# Side-chain changes in a minibinder for S-adenosylmethionine decarboxylase proenzyme

A tyrosine on a loop of the target, S-adenosylmethionine decarboxylase proenzyme, touches both the opening loop and the helix of a 68-residue minibinder. Beside it lie target strands that meet the binder's helix and first strand. All structures and binding outcomes here are computed predictions, not measurements.

Target sequence: MTSSSSPASTAPPAHSAYGVHIAMECRGCRAELLTNREALGAALREAATIAGATVVDSLLHQYNPAGLSGVVVIQESHLAIHTWPEIGYASFDIYTCGQPEIAEKIAQELLKRFQPEKTTRTLLHRQPPEE

Starting binder sequence: GGRINFTIIPRPIKEKGGKSMRLEIEVTISWDEEDPPSEQDKKDVKEMIDRVDKIFQEEFEKYVKENQ

Backbone model:
């Protein structure tokens, strides 16, 4: 009788030195989400939670006359946003340590909520330099 | 006033000469010189970044302790 050893995960563990960074530039986003601090914070936390991240905290700053910057801290790292409501633009940075699937799921949940007309994306892999 | 753009990059790094890990936070801050932020905005964003830094350090310390 042969049996395989238990499968090992190929993904790095949470909080590893290896990471994935998705940068998204979104045009034509829903205006309410770009101007309302409470609505934006809720949308960000919900996107992270549905994607399977554990939200630790969220912090948002509202500019005069318009625009928001914010960070949602998750156990797997963080996500950040900056908004320009006057042109319907939001920029997102999604950092996760070790689990690129979570970063991608967060990106998809954000796209569902912000409904941009046009998105550009950059994917970066991060790791320590070789010694 | 204008907006402050920032990027926060936490980096776990190995303690020099040791086996322990520590967390280094790189923060990049910029703004449009033609539409500069107010002094209150600069203060508020700095306070936000300081709070984020503290949260990162606390979560990282928990991680390191749990994996010793």
């Amino acid at each position: 009788m042969t049996s395989s050893s238990s499968p090992a995960s190929t993904a790095p563990p949470a909080h590893s030195a290896y990471g994935v960074h998705i940068a998204m530039e979104c045009r034509g986003c829903r205006a309410e989400l770009l101007t309302n601090r409470e609505a934006l914070g809720a949308a960000l936390r919900e996107a992270a939670t549905i994607a399977g991240a554990t939200v630790v905290d969220s912090l948002l700053h509202q500019y005069n006359p318009a625009g928001l910057s914010g960070v949602v801290v998750i156990q797997e790292s963080h996500l950040a946003i900056h908004t320009w409501p006057e042109i319907g633009y939001a920029s997102f940075d999604i950092y996760t340590c070790g689990q690129p699937e979570i970063a991608e799921k967060i990106a998809q949940e954000l796209l569902k909520r912000f409904q941009p007309e046009k998105t550009t994306r950059t994917l970066l892999h991060r790791q320590p330099p070789e010694e | 006033g204008g907006r402050i753009n920032f990027t926060i990059i936490p980096r776990p790094i190995k303690e020099k000469g040791g086996k322990s890990m520590r967390l280094e936070i790189e923060v990049t801050i910029s703004w449009d010189e033609e539409d500069p932020p107010s002094e209150q905005d600069k203060k508020d964003v700095k306070e936000m970044i300081d709070r984020v830094d503290k949260i990162f350090q606390e979560e990282f310390e928990k991680y390191v302790k749990e994996n010793q």

Each variant is made from the running best and compared with it, beginning with the starting design.

## R51K

Problem: Arg51, on the binder's helix, rests against the target's Leu59. What happens with lysine, which keeps the charge?

Solution: The variant is expected to be a much weaker binder, and it has no reliable modelled position on the target. Arginine's longer reach and flat end may matter more than charge alone.

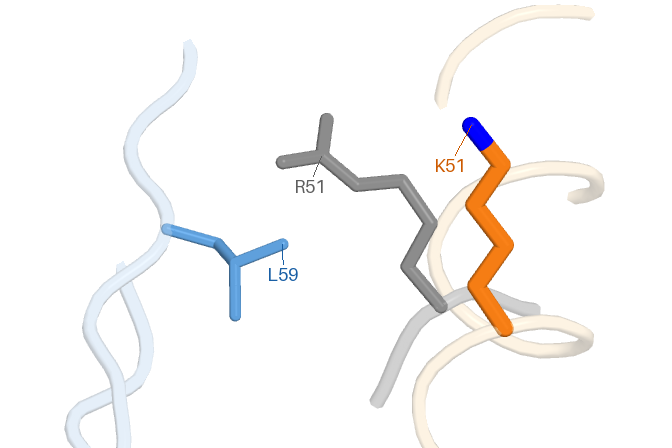
R51K overlaid on the earlier pose near target Leu59, with the old side chain gray, the new one orange and target residues blue. Only one of the repeated predictions is pictured each time, with dashes for its possible hydrogen bonds; only those that persist from model to model count as bonds in the text.

## D41I

Problem: Binder Asp41, also on the helix, hydrogen-bonds to target His61 and touches Tyr63, the loop tyrosine. How does isoleucine fare?

Solution: A much weaker binder is expected. The complex cannot be modelled with confidence, but isoleucine's side chain cannot hydrogen-bond, so losing the link to His61 is a plausible cause.

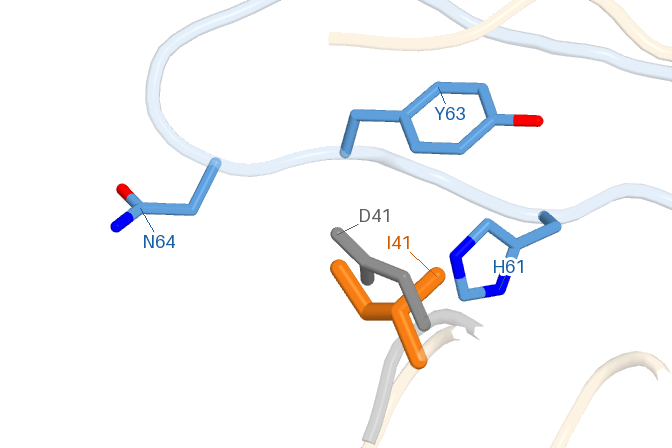
D41I overlaid on the earlier pose, with target His61, Tyr63 and Asn64.

## P10K

Problem: Pro10, in the binder's first strand, lies against target His78. What does lysine do here?

Solution: It is expected to make a much weaker binder, with no dependable placement. Proline's compact ring may hold a local shape that a flexible, charged chain cannot.

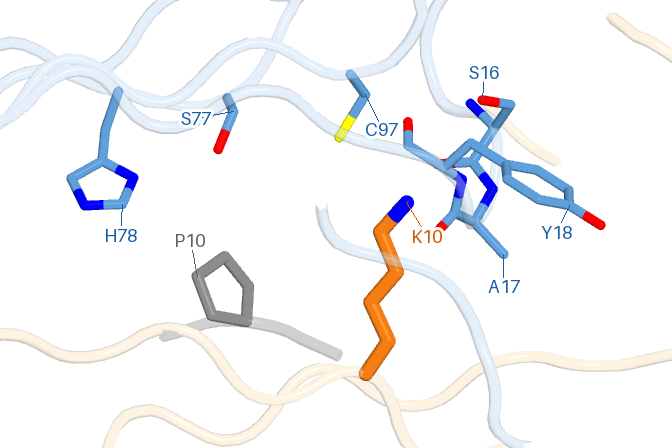
P10K overlaid on the earlier pose, with target residues including Tyr18, His78 and Cys97.

## K14P

Problem: Further along that strand, binder Lys14 only grazes target Glu131. What follows from a change to proline?

Solution: This variant is expected to be a stronger binder and becomes the running best. Pro14 makes no consistent target contact, so contacts do not explain the gain; a stiffer backbone is one possibility.

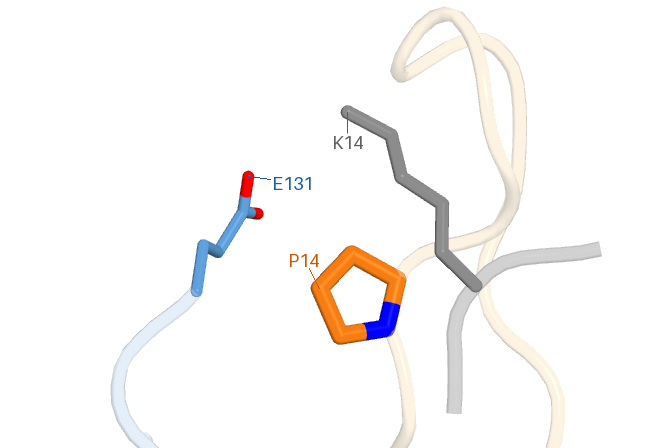
K14P with target Glu131.

## F56L

Problem: Phe56, on the binder's helix, sits against target Val73 and His78. How does the smaller, non-aromatic leucine compare?

Solution: The result is expected to be a much weaker binder. No trustworthy arrangement of the complex emerges, leaving the cause unclear in this version of the design.

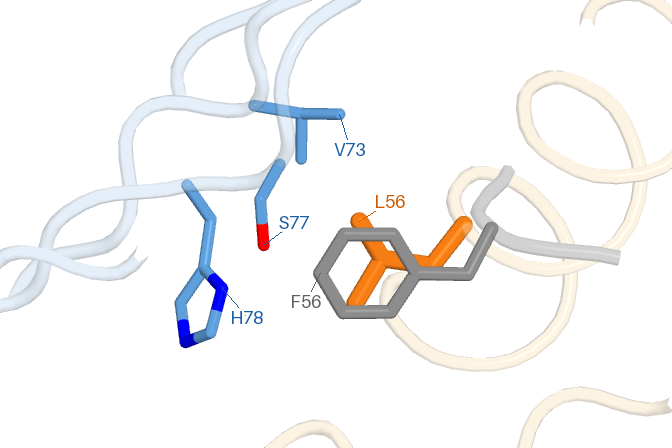
F56L overlaid on the earlier pose, with target Val73, Ser77 and His78.

## I4Y

Problem: Ile4, in the binder's opening loop, leans on target Tyr63 and forms a backbone hydrogen bond with it. What if it becomes tyrosine?

Solution: A weaker binder is expected. The hydrogen bond survives but the packing is lost, suggesting that the larger ring fits less well beside Tyr63.

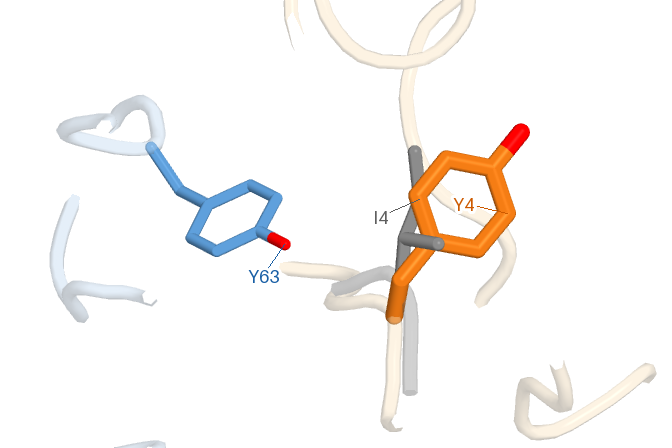
I4Y with target Tyr63.

## M48Q

Problem: Met48, on the binder's helix, nestles against target Leu59 and Leu60. What is the effect of glutamine, similar in length but polar?

Solution: The variant is expected to be a much weaker binder, and its placement is uncertain. An amide probably suits these leucines poorly, since their side chains offer no hydrogen-bond partner.

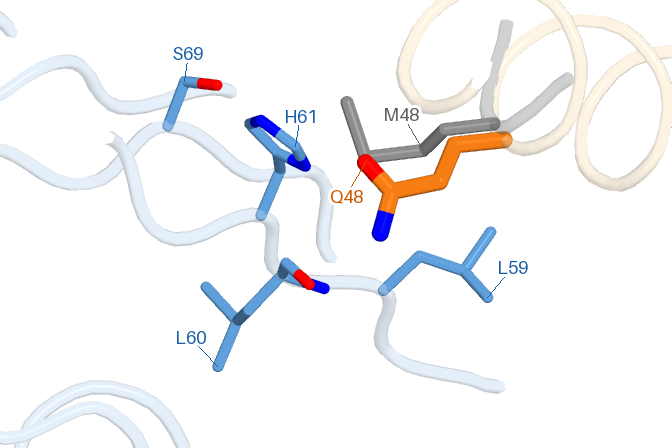
M48Q with target Leu59, Leu60, His61 and Ser69.

## I9V

Problem: In the running best, strand residue Ile9 just brushes target Arg126. Does shortening it to valine matter?

Solution: It does: a much weaker binder is expected. There is no reliable model of the complex, and so faint a contact does not explain the drop.

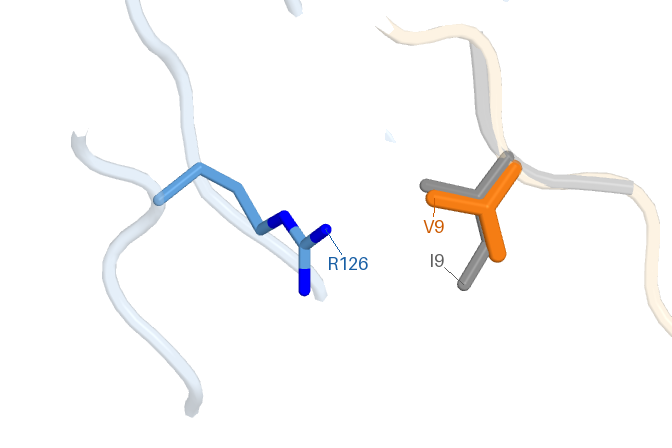
I9V overlaid on the earlier pose, with target Arg126.

## F6W

Problem: Phe6, in the binder's strand, contacts target Ser69, Val71 and His82, and its backbone hydrogen-bonds to His82. What does the larger tryptophan bring?

Solution: This is expected to be a much weaker binder. Trp6 keeps those contacts, reaches target Gly70 and gains a hydrogen bond to Ser69. The contacts do not account for the loss, though the bigger ring may strain the fit.

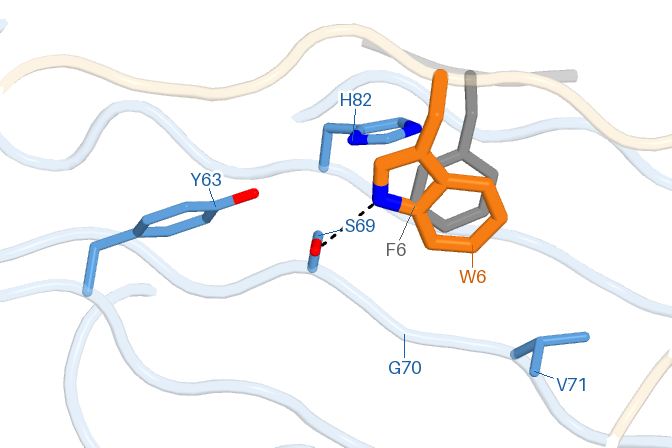
F6W with target Tyr63, Ser69, Gly70, Val71 and His82.

## R11L

Problem: Arg11, in the binder's strand, holds its positive charge near that of target Arg126. What happens with neutral leucine?

Solution: A much weaker binder is expected, with no well-defined position on the target. Removing a repulsion would normally help, so Arg11 may have a role its contacts do not reveal.

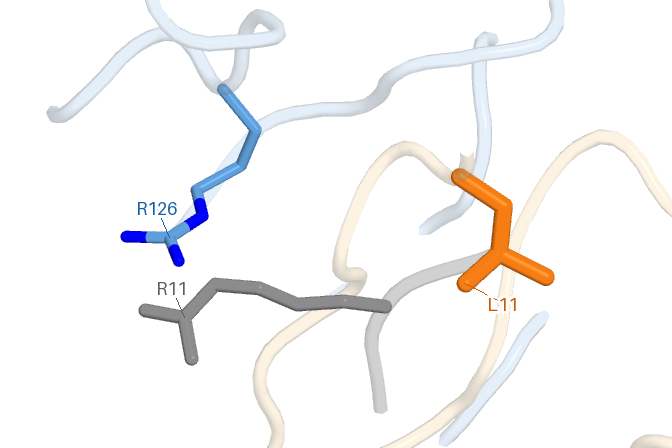
R11L overlaid on the earlier pose, with target Arg126.

## M48I

Problem: Binder Met48 touches target Leu59 and Leu60. How does another hydrophobic residue, isoleucine, do there?

Solution: It is expected to give a much weaker binder, and the complex is poorly defined. Together with M48Q, this suggests that the position needs both nonpolar character and methionine's long, unbranched shape.

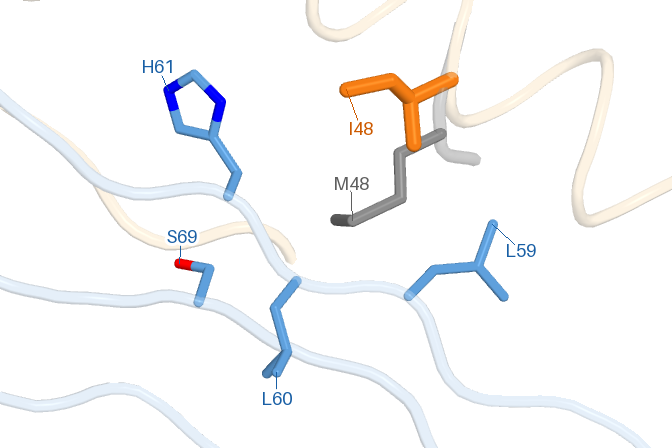
M48I overlaid on the earlier pose, with target Leu59, Leu60, His61 and Ser69.

## N5P

Problem: Asn5, in the binder's loop just before the strand, touches target Trp84. What comes of placing proline here?

Solution: The variant is expected to be a stronger binder, and N5P joins K14P in the running best. Pro5 contacts both Trp84 and target His82. Its ring likely suits these aromatic surfaces and may steady the entry to the strand.

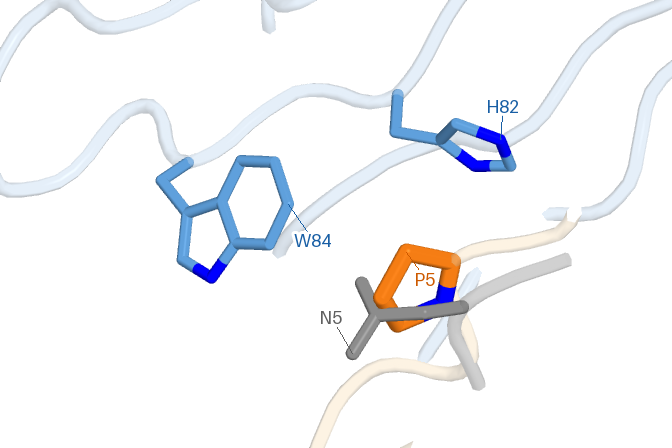
N5P with target His82 and Trp84.

## I9N

Problem: Binder Ile9 now rests on target Tyr95. How does polar asparagine compare?

Solution: Predicted binding is about the same, and the change is not kept. Asn9 gives up Tyr95 and hydrogen-bonds to target Arg126, perhaps an even trade.

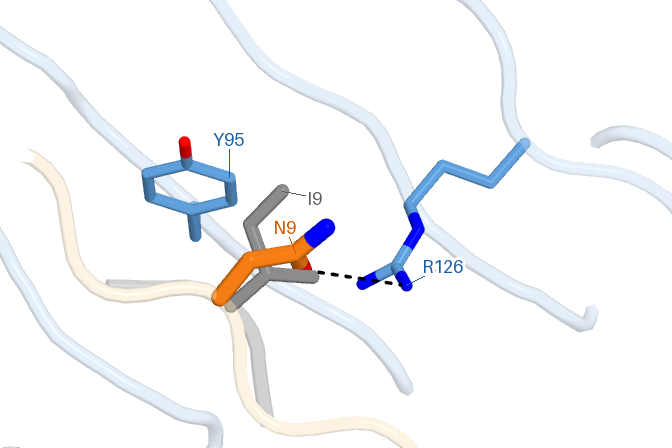
I9N with target Tyr95 and Arg126.

## F6Y

Problem: Binder Phe6 still lies against target Ser69, Val71 and His82. What does adding a hydroxyl, to make tyrosine, do?

Solution: The variant is expected to be a much weaker binder and cannot be placed reliably. As with tryptophan, the likely reading is that anything larger than phenylalanine fits poorly.

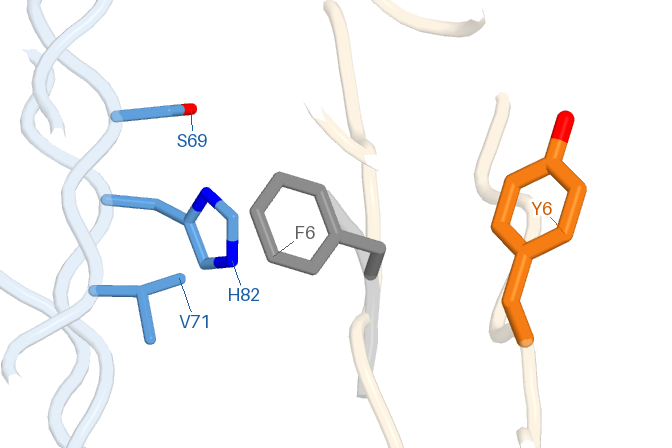
F6Y overlaid on the earlier pose, with target Ser69, Val71 and His82.

## M48E

Problem: Binder Met48 now touches target Leu59, Leu60 and His61. What if it becomes negatively charged glutamate?

Solution: A much weaker binder is expected. Glu48 touches His61 and hydrogen-bonds to it but leaves both leucines. The new bond apparently cannot repay the lost hydrophobic packing.

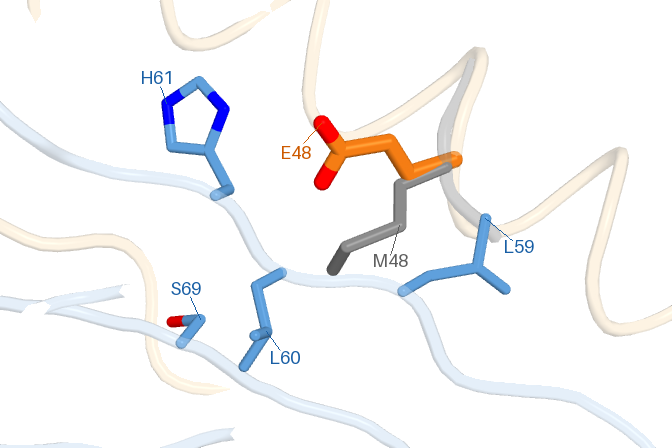
M48E with target Leu59, Leu60, His61 and Ser69.

## F56N

Problem: Binder Phe56 still contacts target Val73 and His78. How does a small, polar asparagine fare?

Solution: It is expected to be about as strong a binder, so the running best stands. Asn56 swaps the packing for a hydrogen bond to His78. Elsewhere, binder Pro10 reaches target Cys97, and binder Pro12 and Met21 reach target Tyr18, while binder Arg3 loses its hydrogen bond to the backbone of target Ala66. These shifts may balance out.

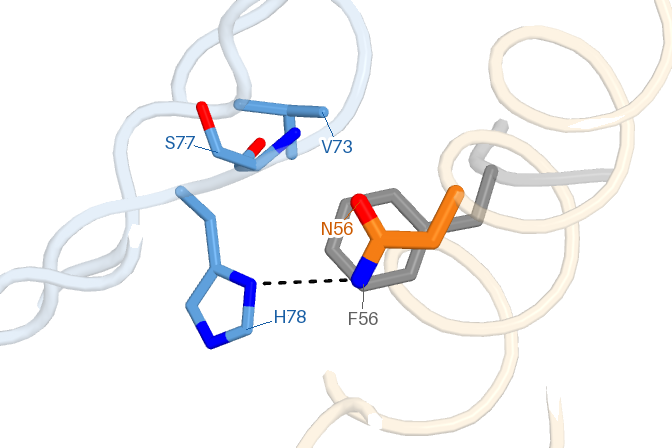
F56N with target Val73, Ser77 and His78.

## F56L with Pro5 present

Problem: The running best now carries N5P as well as K14P, with Phe56 against target Val73 and His78. What does leucine do in this setting?

Solution: This time the variant is expected to be a stronger binder, and it becomes the running best. Leu56 touches target Ser77 instead, and binder Pro14 gains contact with target Tyr18. Only N5P separates this variant from the earlier F56L, so Pro5 may secure the binder enough for it to settle differently around a smaller side chain.

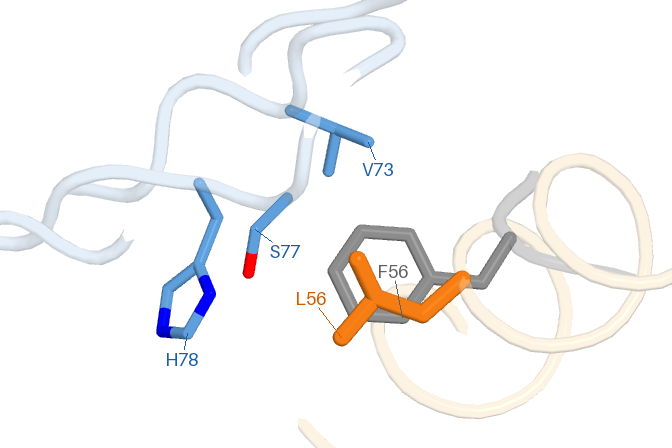
F56L with target Val73, Ser77 and His78.

## I9N with Leu56 present

Problem: With F56L in place, binder Ile9 still lies on target Tyr95. How does asparagine compare now?

Solution: A binder of similar strength is expected, and Ile9 stays. Asn9 keeps the Tyr95 contact and hydrogen-bonds to target Arg126, as does the backbone of binder Pro10. These bonds may only replace ones otherwise made with water.

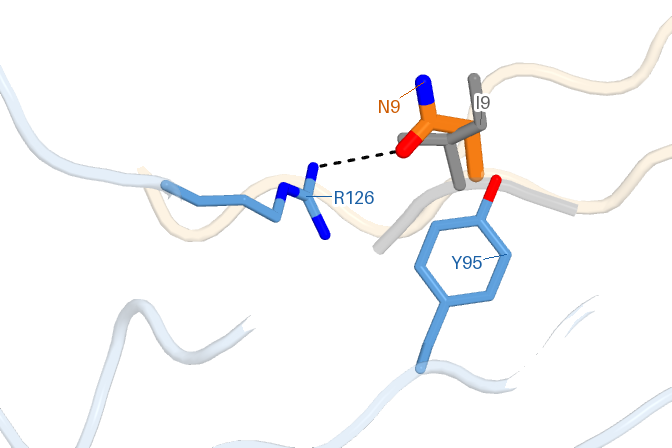
I9N with target Tyr95 and Arg126.

## The final design

The overall best carries K14P, N5P and F56L, and is expected to be a much stronger binder than the starting design.

Final sequence: GGRIPFTIIPRPIPEKGGKSMRLEIEVTISWDEEDPPSEQDKKDVKEMIDRVDKILQEEFEKYVKENQ

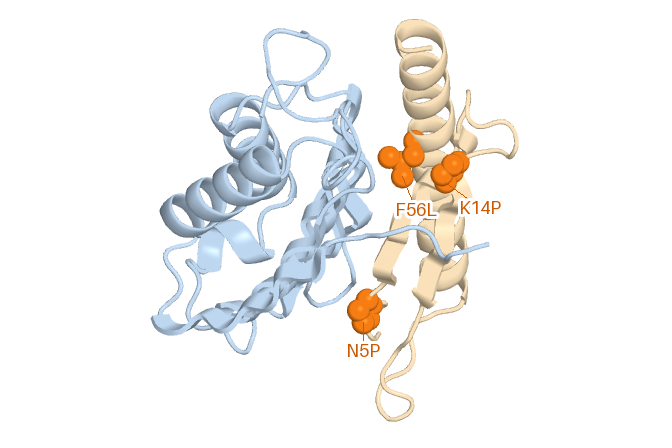
The final complex, with the target pale blue, the binder pale orange and the side chains changed by N5P, K14P and F56L as orange spheres.

## What this target wants from a binder

Along the binder's loop and strand, the predictions favor isoleucine at position 4 against target Tyr63, proline at 5 against His82 and Trp84, and phenylalanine at 6 against Ser69, Val71 and His82. They also favor proline at 10, beside target His78, and at 14, which ends up beside target Tyr18. Binder position 9 accepts isoleucine or asparagine with Pro5 present; valine, tried without Pro5, fares poorly.

On the binder's helix, they favor aspartate at 41 to hydrogen-bond with target His61, methionine at 48 over the target's Leu59 and Leu60, and arginine at 51 against Leu59. Leucine is preferred at 56, but only with Pro5 in place.

The predictions argue against larger rings at binder positions 4 and 6, polar or branched replacements for Met48, and trading Arg11 for leucine merely because it faces a like charge.